The target was a STAS/SEC14 domain-containing protein from Nannocystis, and the sequence used may represent a single domain of it. Its binding site lay on helices, where nonpolar side chains sat alongside polar and positively charged ones.

Target sequence: MAIKTASQPLQLTREADIVHLVFRGPFVLEHARTVHEFLAQVMAETGRCYLLADMSQMDGIPTDTRRYVGEWHKQHTVSGVAVYGASFATRALATLMFQAVRIVGNQHIEMEFFRDEADARRWIADHAAERFGAAGGPHVVR

The binder was a nanobody of 112 residues. Residues are numbered sequentially along each chain, not by an antibody convention.

Starting nanobody: EVQLVESGGGLVQAGGSLRLSCVASGITLGDNFLAWYRQPPGNERDWVATIYGDNTLYADSVKGRFTVSRDNAKNTLYLQMNSLEPEDTATYYCWDYDNDIWGQGTLVTVSS

Co-folded model of the target and the binder:
């Protein structure tokens, strides 16, 4: 029903090989399916995809969503993930989601947390230059 | 009525050791994705160690000093902490990621 008259819980936009996710409320399974189908499409088209996620208004990630993300990574990947605006509790959760991606999905994806969007975008640019424009590995998350 | 209960915290001298326990009731830990976090005084909660199946992962600050393990017969998750430093002072929490359940925490104080 008239959901379009208020803020959308999920805003997903593409800027070449960056997918910008802005999210409000709980990140439920339906949202995760939409986001990850889009990530898979960008990866298929360009061979590189960075997720830039504004988690400042995220209100949790239910267990079924977390399991879906892990399973998705068994056959899919992205080039890196930059998260900004996350609360302390959200960062704790996202850290374990990243570990689930590593273990369940058998993937080595760098994920970093930032205070704001500008720093997140700078990291993506630096990571992409090192990985795709020059030899050398990215800095590990601290 | 599902819960995780941590125990084994206390006051210990630098260089000492402690073993934390996290006993589950109302659920079976099994091969669940289980983790230890810690919250130093006045700071945010930080990841310490994870166990999932045969896989273990450690934060750089504790690697080589801490060991996470699980005893399924006792439905208990453990954290063996050796060579403790004052920077390890924190409340330690266990977390069952699969069931999204946290324990209440156990305080570890490491004196210099």
């Amino acid at each position: 029903m008239a959901i379009k008259t208020a803020s959308q819980p999920l805003q997903l936009t593409r800027e070449a090989d960056i997918v910008h996710l802005v999210f409000r409320g709980p990140f439920v399974l339906e949202h995760a399916r939409t986001v990850h189908e889009f990530l898979a499409q960008v990866m298929a088209e360009t061979g590189r995809c960075y997720l830039l996620a504004d988690m400042s208004q995220m209100d949790g990630i239910p267990t079924d969503t977390r399991r879906y993300v892990g399973e998705w990574h068994k056959q899919h990947t992205v080039s890196g993930v930059a998260v900004y605006g996350a609360s302390f509790a959200t960062r704790a959760l996202a850290t374990l989601m990243f570990q689930a991606v590593r273990i369940v999905g058998n993937q080595h994806i760098e994920m970093e947390f930032f205070r704001d969007e500008a720093d997140a975008r700078r990291w993506i640019a630096d990571h992409a230059a090192e990985r795709f424009g020059a030899a050398g590995g990215p800095h590990v998350v601290r | 009525e599902v819960q995780l209960v941590e125990s084994g915290g206390g006051l210990v001298q630098a260089g000492g050791s402690l073993r934390l326990s996290c006993v589950a009731s109302g659920i079976t830990l099994g091969d669940n994705f289980l983790a230890w976090y810690r919250q130093p005084p006045g700071n945010e909660r930080d990841w310490v160690a994870t166990i999932y199946g045969d896989n273990t992962l450690y934060a750089d600050s504790v690697k080589g000093r801490f060991t996470v393990s699980r005893d399924n017969a006792k439905n208990t998750l453990y954290l063996q902490m050796n060579s403790l430093e004052p920077e390890d002072t924190a409340t330690y929490y266990c977390w069952d990621y699969d069931n999204d359940i946290w324990g209440q925490g156990t305080l570890v104080t490491v004196s210099s």

All structures and effects on binding described here came from computation, not from experiment.

In the starting model, the nanobody's framework residues Tyr37, Glu44, Arg45 and Trp47 met the target between Phe88 and Gln99. Phe33 of CDR1 and Tyr52, Asn55 and Leu57 of CDR2 gathered around target Ile103, while CDR3 reached target Thr63, Arg66 and Leu96. Each variant was made from the best design so far, called the parent, and compared with it.

The first variant, Tyr97Leu in CDR3, was predicted to be severely damaging. The tyrosine had lain against target Arg66, Leu96 and Met97, with its backbone hydrogen-bonded to Arg66. With leucine, the model found no reliable binding mode. Leucine is also hydrophobic, so the loss suggested a need for the reach or flat shape of the tyrosine ring.

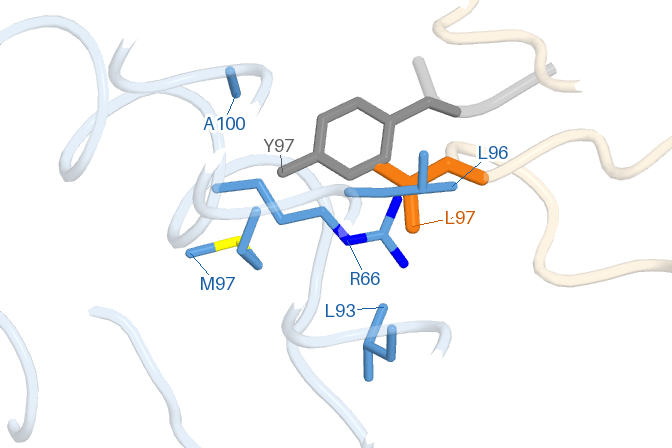
Tyr97Leu near target Arg66, Leu96 and Met97, with the old side chain gray, the new one orange and target residues blue. Only one of the repeated predictions is pictured each time, with dashes for its possible hydrogen bonds; the text goes by what most predictions agree on, which may be fewer bonds.

Tyr52Glu, Tyr97Ile and Asn99Ser together made the nanobody far less likely to bind, by the model. Tyr52 had covered target Ile103 and Val104, a nonpolar patch poorly suited to a carboxylate, and position 97 again lost its ring. Asn99 had no steady partner. The complex could not be placed with confidence, and either tyrosine replacement might have been responsible.

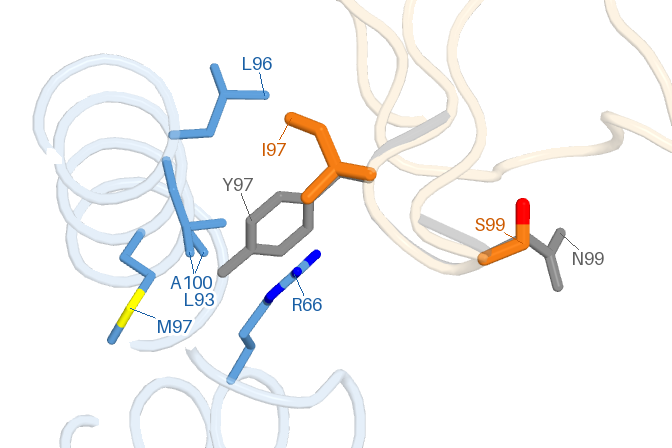
Tyr97Ile and Asn99Ser, superimposed on the parent's pose, with target Arg66, Leu96 and Met97.

Gly30Lys, in CDR1, was predicted to be advantageous. Neither glycine nor lysine made steady contact with the target, so the contacts offered no explanation. This variant became the parent.

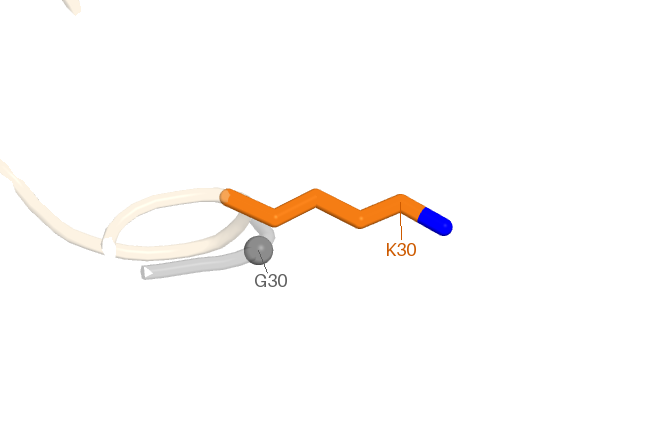
Gly30Lys, with no target residue near enough to be drawn.

The combination of Phe33Val, Trp95Val and Asp98Phe was predicted to stabilize the complex. In CDR3, Asp98 had only grazed target Thr63 and Arg67 in the parent, whereas Phe98 rested against Arg66 and Arg67. An aromatic ring can lie along an arginine's aliphatic stem or stack with its guanidinium group, which may have helped. Both valines gave up contact: Val33 kept target Ala100 and Ile103 but lost Val104, and Val95 merely brushed Leu96, where tryptophan had covered Ala92, Leu93 and Leu96.

Neighboring contacts shifted too. The nanobody's Tyr37 gained a hydrogen bond to the backbone of target Leu96, Tyr97 reached Ala100, and Thr50 traded its hydrogen bond to Gln99 for contact with Ile103, while Ala35 and Arg45 loosened their hold. The smaller side chains may have let the surfaces settle differently, but no mutation could be credited alone. All three were carried forward.

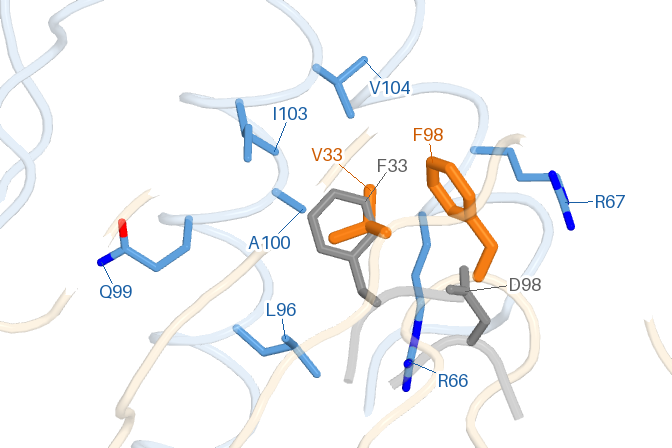
Phe33Val and Asp98Phe with target Arg66, Arg67, Ala100, Ile103 and Val104.

Val95Trp, Phe98Tyr and Asn99His were predicted to destabilize the complex greatly. Tyr98 kept contact with both target arginines, His99 remained marginal, and Trp95 pressed against target Leu96 again. However, the nanobody's Tyr37 lost its hydrogen bonds to the backbone of Ala92 and Leu96, and new CDR2 bonds to target Lys74 and Ile103 evidently did not compensate. The tryptophan may have displaced the framework in this setting, although it had coexisted with the Ala92 bond in the starting design.

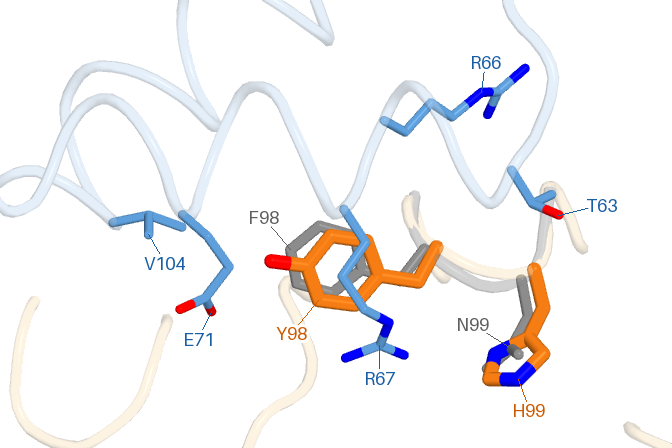
Phe98Tyr and Asn99His with target Thr63, Arg66 and Arg67.

A large drop in predicted binding followed Lys30Gly, Tyr52Asp, Leu57Phe and Phe98Asp. No dependable pose emerged. Besides undoing earlier changes at positions 30 and 98, the set put a charge beside target Ile103 and Val104 and enlarged the leucine that had fitted against Gln99 and Ile103. Their separate costs could not be resolved.

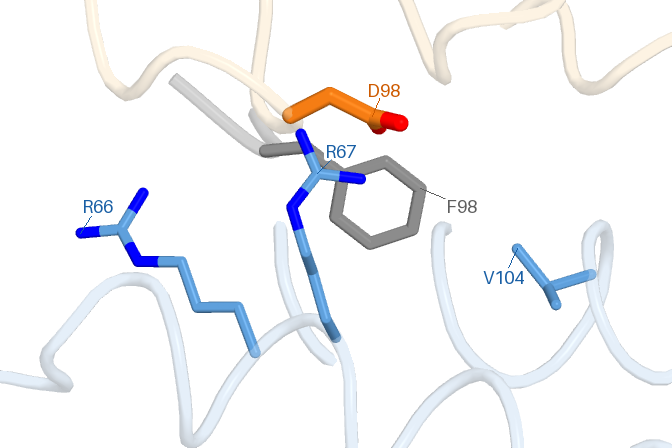
Phe98Asp, overlaid on the parent's pose, with target Arg66 and Arg67.

The next variant combined Ile51Lys, Tyr52Ser, Leu57Thr and Phe98Gln, and it too was predicted to be highly damaging. In the parent, Ile51 had skimmed target Ile103, Tyr52 and Leu57 had enclosed it, and Phe98 had met the arginines. Every replacement was more polar, and the loss of nonpolar surface plausibly explained why no convincing complex formed in the model.

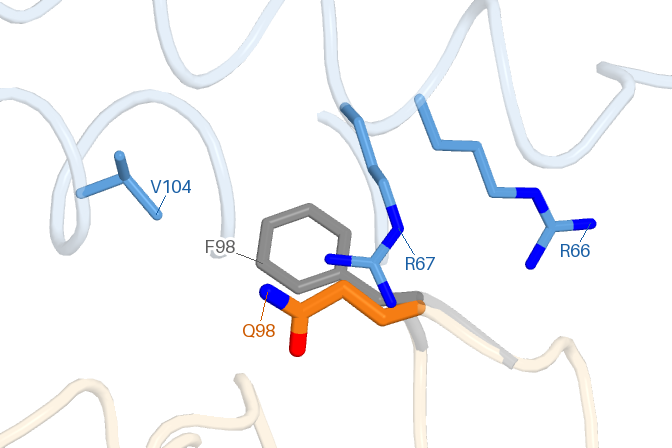
Phe98Gln, placed on the parent's pose, with target Arg66 and Arg67.

With Val33Phe, Asn55Phe and Phe98Asp, binding became much less likely, by the model. The pose was uncertain. Val33 and Asn55 had both touched target Ile103, so two added rings may have crowded it, while the ring beside the arginines was lost. Phe33 and Asp98 had both been accommodated in the starting design, which pointed to Phe55 or to their new context, including Val95.

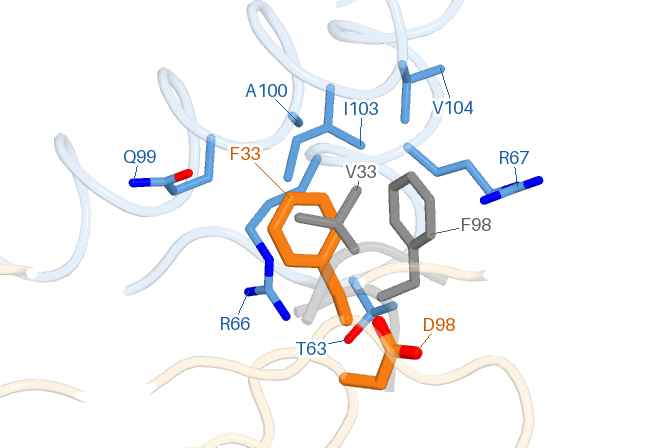
Val33Phe and Phe98Asp with target Arg66, Arg67, Ala100 and Ile103.

Asn55Tyr, Thr56Ile, Tyr97Gly and Phe98Arg were together predicted to be strongly destabilizing. The CDR2 mutations added bulk near target Ile103. In CDR3, glycine removed the side chain that had spanned target Arg66, Leu96, Met97 and Ala100, and arginine brought positive charge toward Arg66 and Arg67. Any of these could have contributed to the lack of a settled pose.

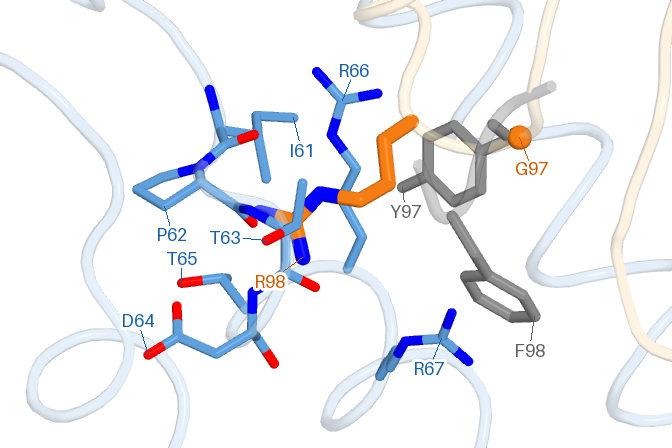
Phe98Arg and Tyr97Gly, superimposed on the parent's pose, with target residues Ile61 to Arg67.

The model rated a variant carrying Ala35Ile, Tyr52Arg and Tyr97His far less likely to bind. It yielded no trustworthy arrangement. Isoleucine enlarged a residue at the edge of target Leu96, and arginine put a charge by Ile103 and Val104. Histidine retained a ring at position 97, but a smaller, more polar one that probably matched Leu96 and Met97 less well.

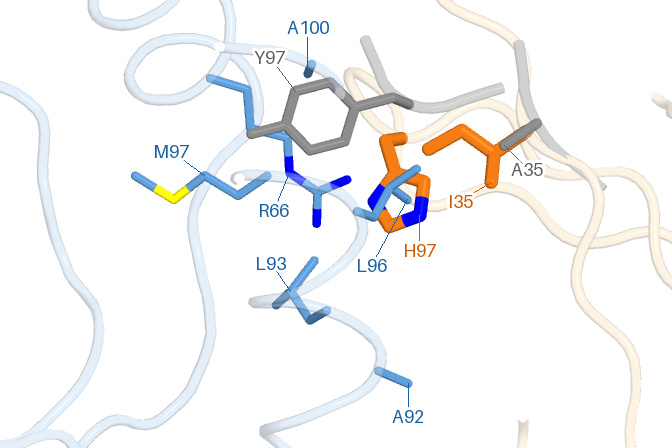
Tyr97His and Ala35Ile, overlaid on the parent's pose, with target Arg66, Ala92, Leu96 and Met97.

Asn32Gln, Tyr52Arg, Leu57Ser and Tyr97Glu were predicted to do severe damage. Here the nanobody adopted a different pose. Arg52 and Ser57 left target Ile103 to form a salt bridge and a hydrogen bond, respectively, with Asp59. Glu97 left the Leu96 patch and hydrogen-bonded to target Ser87 and the backbone of Phe88, while position 32 stayed out of contact. These polar pairings were apparently a poor substitute for the original nonpolar fit.

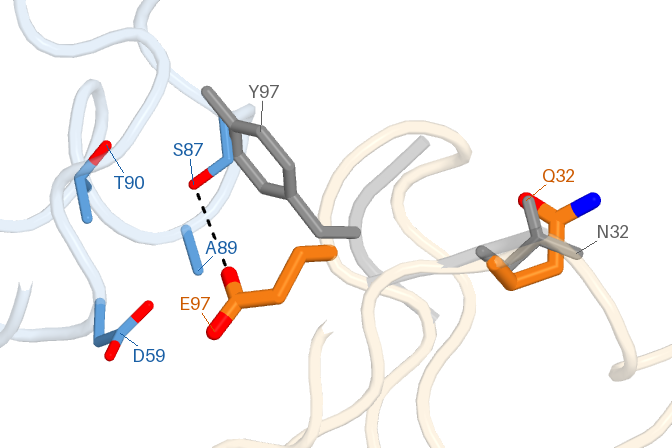
Tyr97Glu and Asn32Gln with target Asp59, Ser87, Ala89 and Thr90, the parent laid onto the variant's pose.

For Val33Thr, Tyr97Phe and Asn99Asp, the prediction was a marked destabilization. Despite the conservative substitutions, no pose was well defined. Threonine brought a hydroxyl toward target Ala100 and Ile103, phenylalanine removed the one on Tyr97, and aspartate added charge near Thr63 and Arg67. The tyrosine's hydrogen bond to Arg66 had come from its backbone, so the variant did not establish that its hydroxyl was needed.

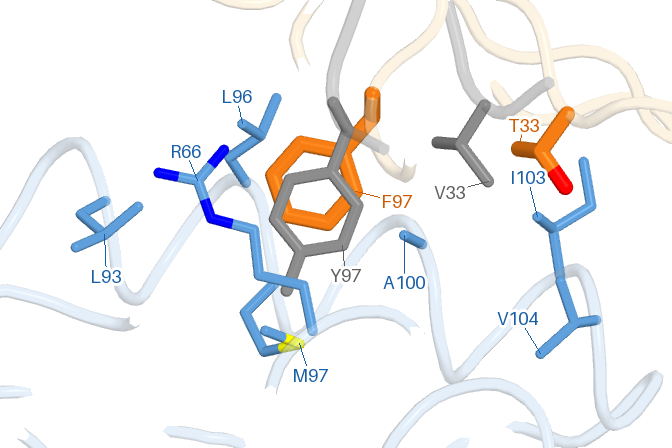
Tyr97Phe and Val33Thr with target Arg66, Leu96, Met97, Ala100 and Ile103.

Thr56Ala, in CDR2, was predicted to be tolerated, with essentially no change. Both residues only brushed target Ile103, consistent with a peripheral role, although the neighboring Leu57 lost contact with target Gln99. The parent was retained.

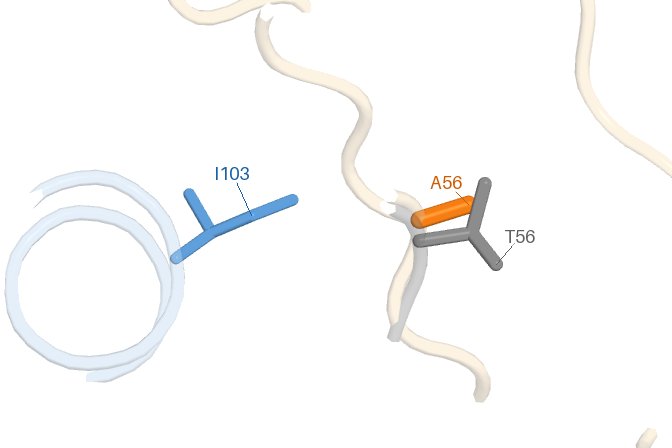
Thr56Ala beside target Ile103.

Combining Asn32Asp, Tyr52His, Gly53Glu and Thr56Ala was predicted to be advantageous. His52 lay against target Ile103 and Val104 as tyrosine had, suggesting that a smaller ring sufficed. Ala56 remained peripheral, and neither acidic residue found a steady partner. The contacts did not explain the gain, and only Thr56Ala had been tested alone. All four mutations entered the parent.

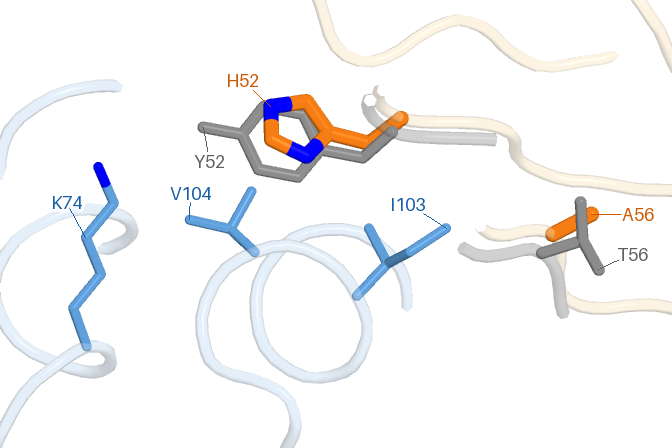
Tyr52His and Thr56Ala with target Lys74, Ile103 and Val104.

Tyr97Arg was predicted to be profoundly damaging. The model could no longer position the nanobody reliably. Arginine exchanged the ring that had lain on target Leu96, Met97 and Ala100 for a flexible cation next to Arg66, probably combining poor packing with repulsion. The parent was kept.

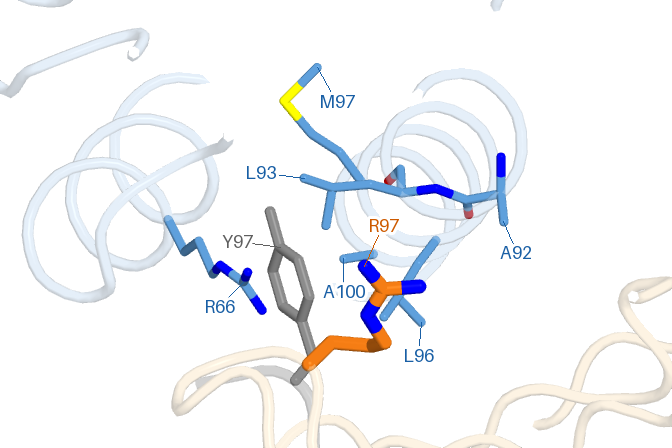
Tyr97Arg, placed on the parent's pose, with target Arg66, Leu96, Met97 and Ala100.

The best design therefore carried Gly30Lys, Asn32Asp, Phe33Val, Tyr52His, Gly53Glu, Thr56Ala, Trp95Val and Asp98Phe. Its interface was modelled with confidence, and it was predicted to be far more likely to bind than the starting nanobody.

Final nanobody: EVQLVESGGGLVQAGGSLRLSCVASGITLKDDVLAWYRQPPGNERDWVATIHEDNALYADSVKGRFTVSRDNAKNTLYLQMNSLEPEDTATYYCVDYFNDIWGQGTLVTVSS

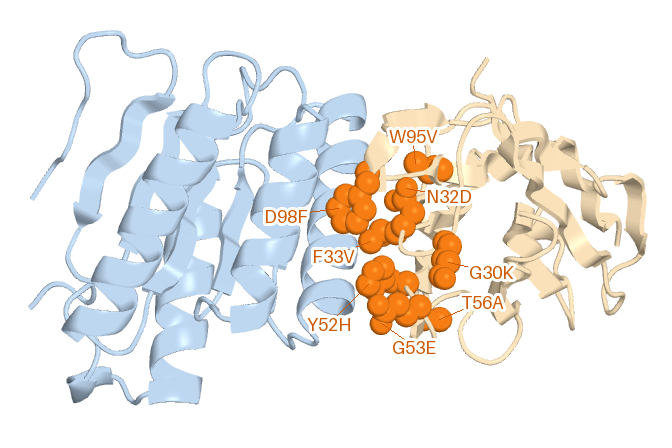
The final complex, with the target pale blue, the nanobody pale orange and side chains that differ from the start as orange spheres.

Against this target, the predictions favored above all a tyrosine at nanobody position 97, spanning target Arg66, Leu96, Met97 and Ala100. Every variant lacking it fared far worse, though only leucine and arginine were tested alone. Beside it, the preferred CDR3 offered Phe98 to the target's Arg66 and Arg67, with Asn99 hydrogen-bonded to Arg67 and Asp100 salt-bridged to Arg66. Target Ile103 and Val104 were best served by a ring at position 52, tyrosine or histidine, with Asn55 and Leu57 close by. In the framework, Tyr37 bonded to the backbone of target Ala92 and Leu96 and Trp47 lay on Thr95 and Gln99, an arrangement favored with small valines at positions 33 and 95. The predictions argued against replacing Tyr97 and, less certainly because the mutations came in groups, against charged or small polar residues at position 52, polar ones at 57, and extra bulk around target Ile103.